The target is DNA gyrase inhibitor 2 from Dickeya dadantii.

Target sequence: MTLRFDVAPPKKVHCLRVIGPYYQSVPDGFQKLMAWSQEQQLPWTETLAFYWDDPSETEQDQLRADVALVLPEGTAIGENTLGVREETVPGGLFAVLHTIVSNGEFAKAWNELYDLIAQNGYKPARGICFESYLCDGSSGNWEIEIWQSVDPNDGAQ

Starting nanobody (VHH), numbered sequentially along the chain: QLQLVESGGGLVQAGGSMRLSCAASRNIRDYIVGWHRQAPGKQRELVAKIIGDDTNYADSVKGRFTISRDNTKNTVYLQMNSLKVEDTAVYYCAADDGPRGREYWGQGTQVTVSS

All structures and binding outcomes described here are computed predictions, and none has been measured.

The D97T+R102K mutant is likely to bind the target far less avidly than the starting design, which remains the parent sequence. Both positions are in CDR3, where D97 rests against target P55 and R102 only grazes target S56, A107 and N111. The mutant cannot be placed reliably on the target, and these modest contacts do not explain so large a loss.

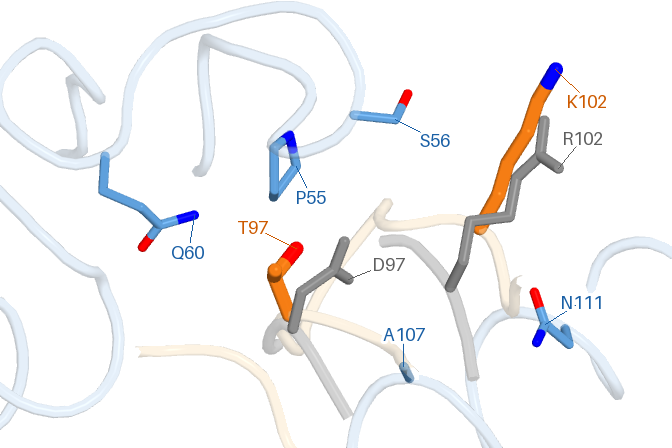
D97T+R102K near target P55, S56, Q60, A107 and N111, with old side chains in gray, new ones in orange and target residues in blue. Each close-up shows one of several predicted models, with close polar atoms joined by dashes; the text follows the consensus of the predictions, so the two can differ.

As for D96H+D97L, the binder is predicted to end up binding worse. In the parent sequence, CDR3 residue D96 hydrogen bonds to target Y23 and to the backbone of target F106 and A107, at the start of a helix, a setting that typically suits a carboxylate. The mutant docks differently: H96 hydrogen bonds to target D54 and S56, while L97 lies against target Y114 and P124. Loss of the aspartate anchor is a plausible cause, though it is not tested alone.

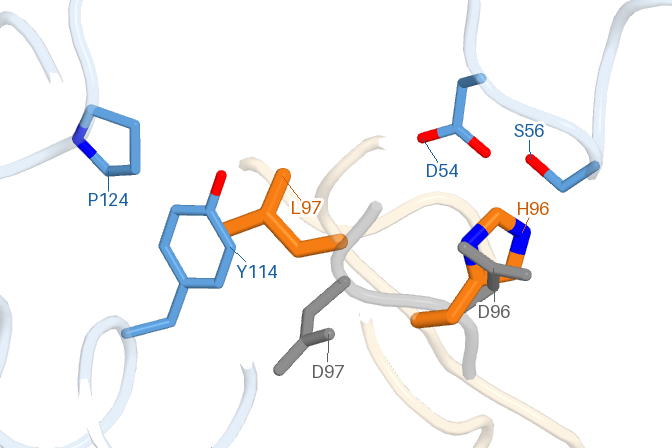
D96H+D97L with target D54, S56, Y114 and P124.

With D97Y+P99N in place, modelled binding is much weaker than for the parent sequence. Binder P99, in CDR3, normally sits among target Y22, Y51, F106, W110 and E131. This largely aromatic pocket probably suits a compact, nonpolar ring better than a polar amide. Tyrosine also adds bulk beside target P55, and with no dependable pose the two effects cannot be separated.

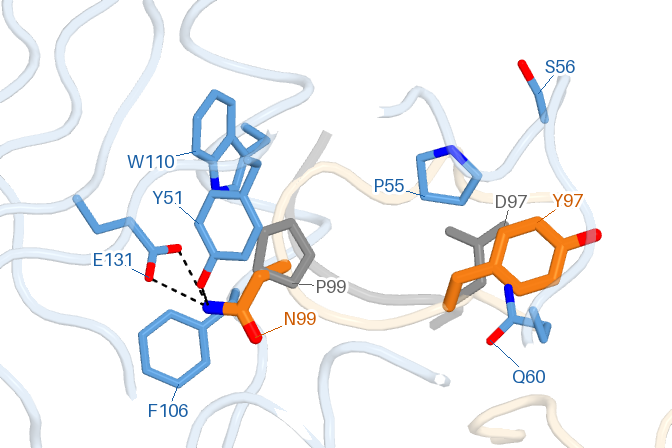
D97Y+P99N with target Y51, P55, F106, W110 and E131.

For the binder carrying D54S+D96N, the computed association is strongly disfavored relative to the parent sequence, and no convincing pose emerges. Binder D54, in CDR2, has no lasting contact with the target, so suspicion falls on D96N. Asparagine keeps the size of aspartate but loses the charge and trades an acceptor oxygen for a donor, which may weaken the hold on the backbone of target F106 and A107.

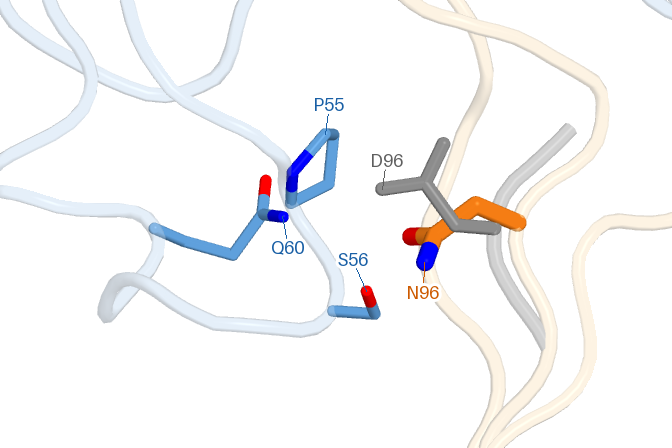
D96N with target P55, S56 and Q60.

The Y31N+D96I+P99Y mutant is expected to bind far less avidly than the parent sequence. It removes the CDR1 ring that leans on target Q60, strips binder position 96 of its hydrogen-bonding group, and puts a much larger side chain where proline fits the aromatic pocket. Its placement is uncertain, and any of the three substitutions could contribute.

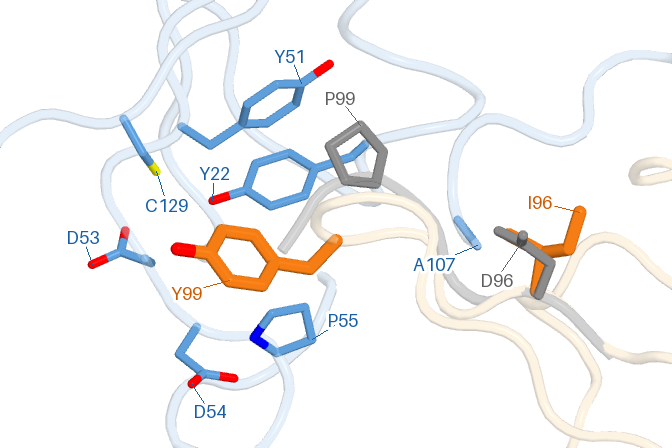
D96I+P99Y with target Y22, Y51, P55, A107 and C129.

As for D30V+P99V, predicted binding ends up much worse, with no settled pose. In the parent sequence, CDR1 residue D30 touches target P21 and Q60. Valine keeps binder position 99 small and nonpolar but lacks the ring that restrains the backbone, so hydrophobicity alone may not satisfy the pocket. The CDR1 substitution could also share the blame.

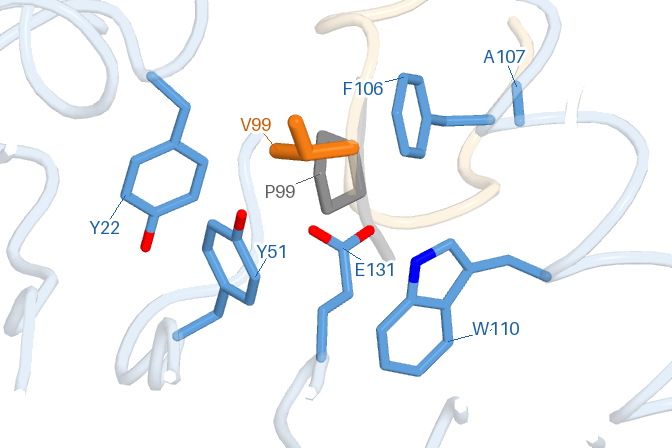
P99V with target Y22, Y51, F106, W110 and E131.

With P99V+R100A+E103W in place, binding is computed to be far weaker than for the parent sequence. Binder R100 hydrogen bonds to the backbone of target Y51 and W52 and lies along target Y51, D53, W110 and C129. Alanine has neither that reach nor those donors. The mutant also loses the pocket proline and gains a bulky ring where binder E103 meets target K108, and it finds no reliable position.

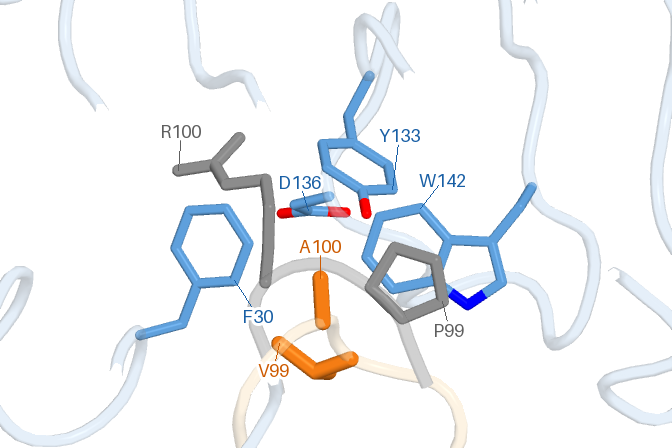
P99V+R100A with target F30, Y133, D136 and W142.

For the binder carrying D97I+P99F+R100N, association is predicted to be heavily disfavored relative to the parent sequence. These CDR3 substitutions alter the contacts with target P55, the aromatic pocket and the backbone of target Y51 and W52 all at once, leaving no trustworthy pose. Phenylalanine might seem a natural partner for aromatic residues, but it may be too large or fail to shape the loop as proline does.

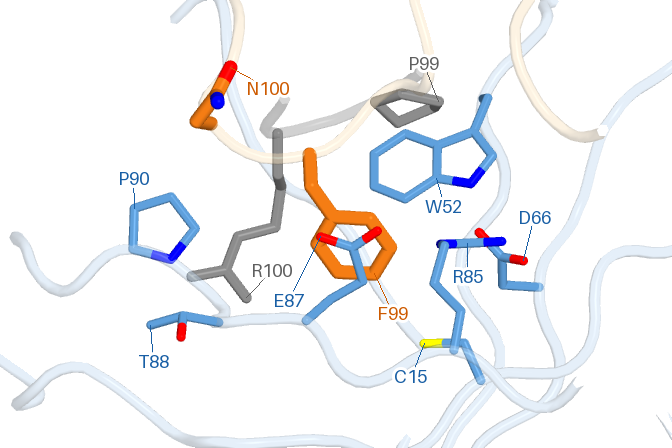
P99F+R100N with target C15, W52, D66, R85 and E87.

The R29K+D97P+E103L mutant is likely to bind the target far more avidly, and it becomes the parent sequence. P97 keeps the contact with target P55 and adds a hydrogen bond from its backbone to target Q60. L103 still lies against target K108, removes a negative charge near target E105, and bonds through its backbone to target N111. CDR1 position 29 makes no stable contact before or after.

Nearby, binder D96 and P99 gain packing against target Y23, and R100 against target D54, while binder I32 loses touch with target G104. Proline may stiffen CDR3 in a shape that seats these anchors better, although no substitution is isolated here.

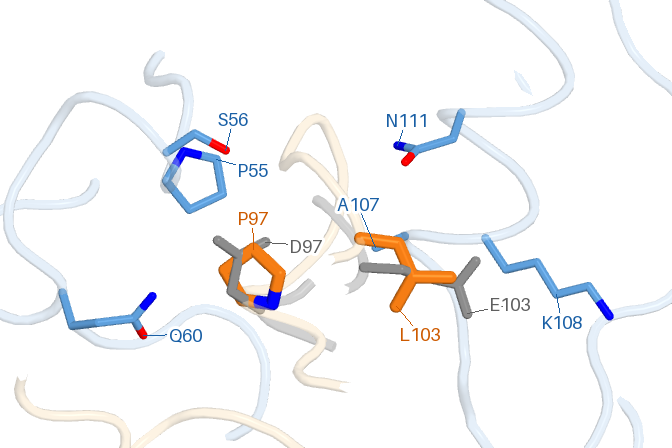
D97P+E103L with target P55, Q60, K108 and N111.

As for I51L+R102K, the binder ends up with better predicted binding, and both substitutions are carried forward. In CDR2, L51 rests on target Y23 just as isoleucine does. In CDR3, K102 keeps the positive charge and the hydrogen bond from its own backbone to target S56. The contacts are unchanged and do not explain the gain.

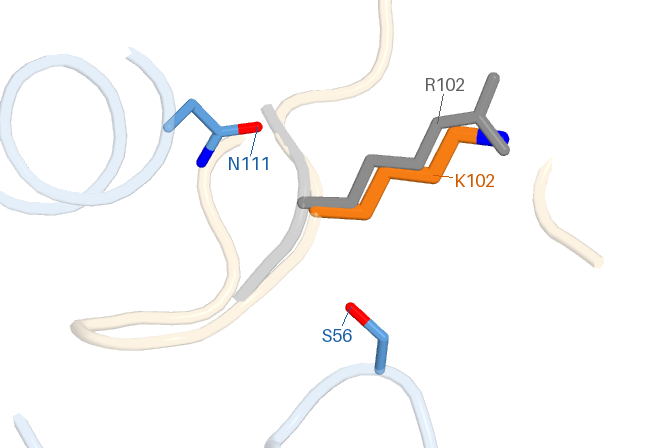
R102K with target S56 and N111.

With R100N+Y104N in place, binding is expected to be weaker than for the parent sequence. N100 still touches target W110 and finds a hydrogen bond to target Y114, but it gives up the bonds to the backbone of target Y51 and W52 and most of arginine's packing. The shorter reach probably accounts for much of the loss. Binder position 104 also loses a glancing contact with target S56, and a new bond from binder R26 to that residue's backbone does not compensate.

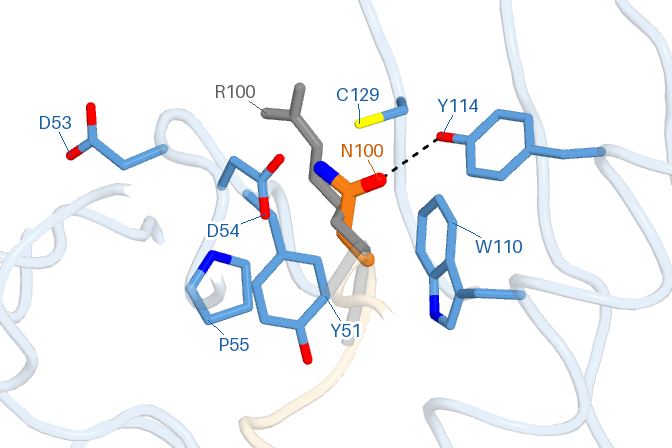
R100N with target Y51, D53, W110, Y114 and C129.

For the binder carrying Y31Q+G101M, modelled association is sharply disfavored relative to the parent sequence, and the pose is unresolved. Before the change, binder Y31 leans on target Q60 and the backbone of G101 hydrogen bonds to target N111. Glycine may permit a CDR3 turn that methionine strains or crowds, though losing the CDR1 ring may matter too.

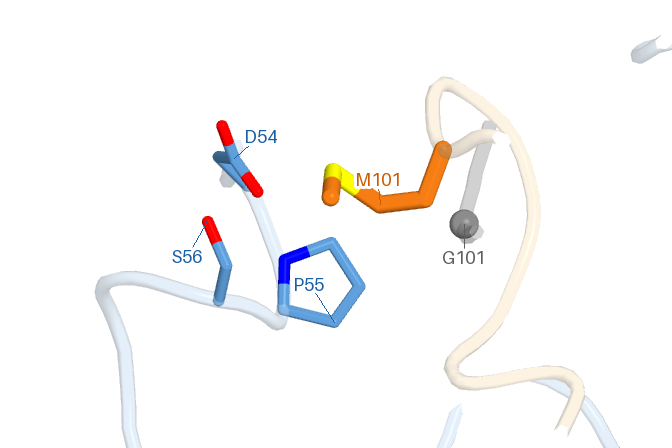
G101M with target D54, P55 and S56.

The I32L+D53T mutant is predicted to bind slightly more avidly and takes over as the parent sequence. In CDR1, I32 touches only target Y23, whereas L32 also reaches target G104 and E105. Binder D96 picks up packing against target E105 as well. CDR2 position 53 has no persistent contact either way, so leucine's different branching is the likelier source of the small gain.

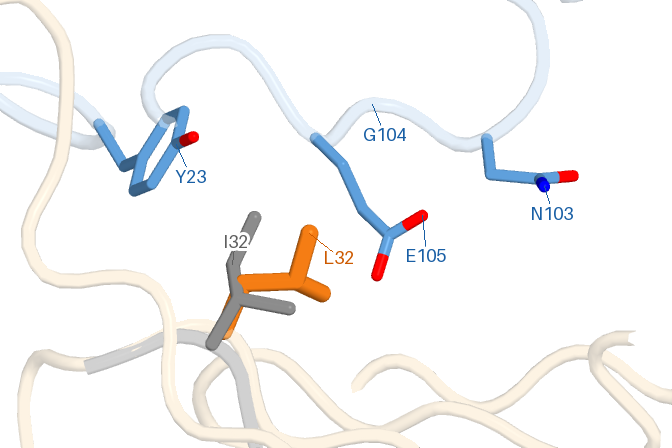
I32L with target Y23, N103, G104 and E105.

As for T53D+L103E, which restores two starting residues, the binder is computed to bind about as well as before, and the parent sequence is kept. Binder D53 still makes no regular contact. E103 again brings a like charge near target E105, yet retains the packing against target K108 and the bond from its backbone to target N111. The repulsion therefore seems to cost little, which points indirectly to D97P as the main contributor to the earlier large gain.

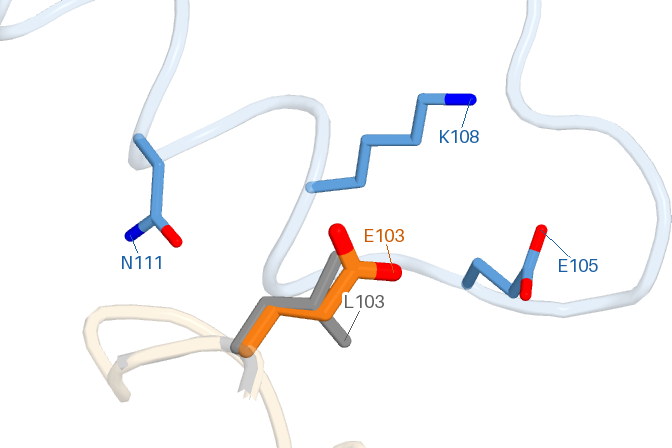
L103E with target E105, K108 and N111.

With D96L+Y104H in place, predicted binding is much weaker than for the parent sequence. Leucine cannot reproduce the hydrogen bonds to target Y23 and the backbone of target F106 and A107, and instead lies against target A107, K108 and N111. The binder shifts: D30 and Y31 leave the patch formed by target P21 and Q60, while binder R26 engages target S56 and forms a salt bridge with target E59. H104 only brushes target S56, as tyrosine does, so the missing carboxylate is the more probable cause.

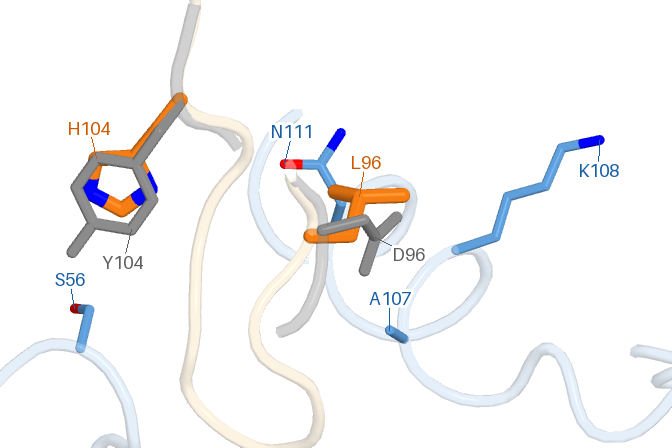
D96L+Y104H with target S56, A107, K108 and N111.

For the binder carrying P97M+G98V, association is expected to be greatly disfavored relative to the parent sequence, with no credible pose. Binder P97 normally contacts target P55 and Q60, while G98 skims target Y23, P55 and A107. Replacing a rigid proline and adding a branched side chain in place of glycine may distort the stretch of CDR3 that links D96 to P99.

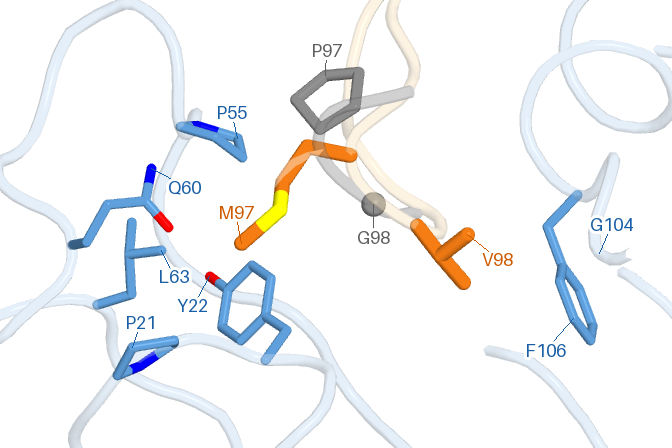
P97M+G98V with target P21, Y22, P55, Q60 and F106.

The best design overall carries R29K+I32L+I51L+D53T+D97P+R102K+E103L and is predicted to bind far better than the starting nanobody.

Its sequence is: QLQLVESGGGLVQAGGSMRLSCAASRNIKDYLVGWHRQAPGKQRELVAKILGTDTNYADSVKGRFTISRDNTKNTVYLQMNSLKVEDTAVYYCAADPGPRGKLYWGQGTQVTVSS

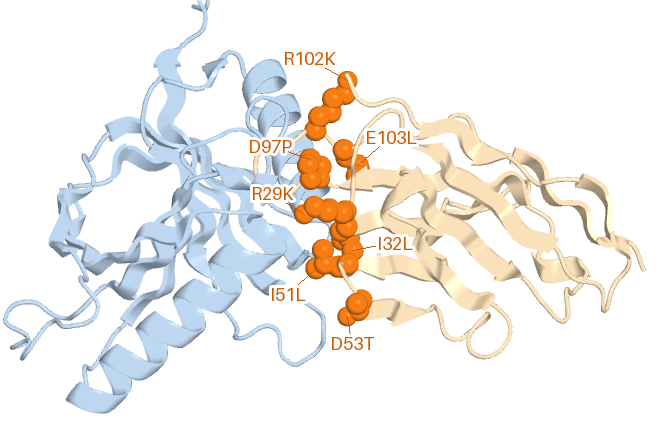
The whole final complex, with the target in pale blue, the binder in pale orange and side chains that differ from the start as orange spheres.

The predictions favor a binder whose interface is carried by CDR3 positions 96 to 101, although every mutant combines substitutions and individual roles are inferred. They favor aspartate at 96 to bond with target Y23 and the backbone of target F106 and A107, proline at 97 against target P55, and proline at 99 in the pocket lined by target Y22, Y23, Y51, F106 and W110. Position 100 appears to need arginine's length and donors to reach the backbone of target Y51 and W52, and glycines at 98 and 101 probably let the loop adopt this shape.

Around that core, the favored design places leucines at 32 and 51 against target Y23 and keeps D30 and Y31 beside target Q60. It also retains binder H36, bonded to target E105, and binder L46 and K49 against target N103, none of which is varied here. Binder positions 53 and 103 appear more tolerant, and either arginine or lysine can serve at 102.

The changes to avoid are replacing binder D96, even with asparagine, exchanging P99 for a polar, branched or aromatic residue, shortening R100, and adding bulk at G98 or G101. Every mutant that includes one of these is predicted to bind worse than its parent sequence.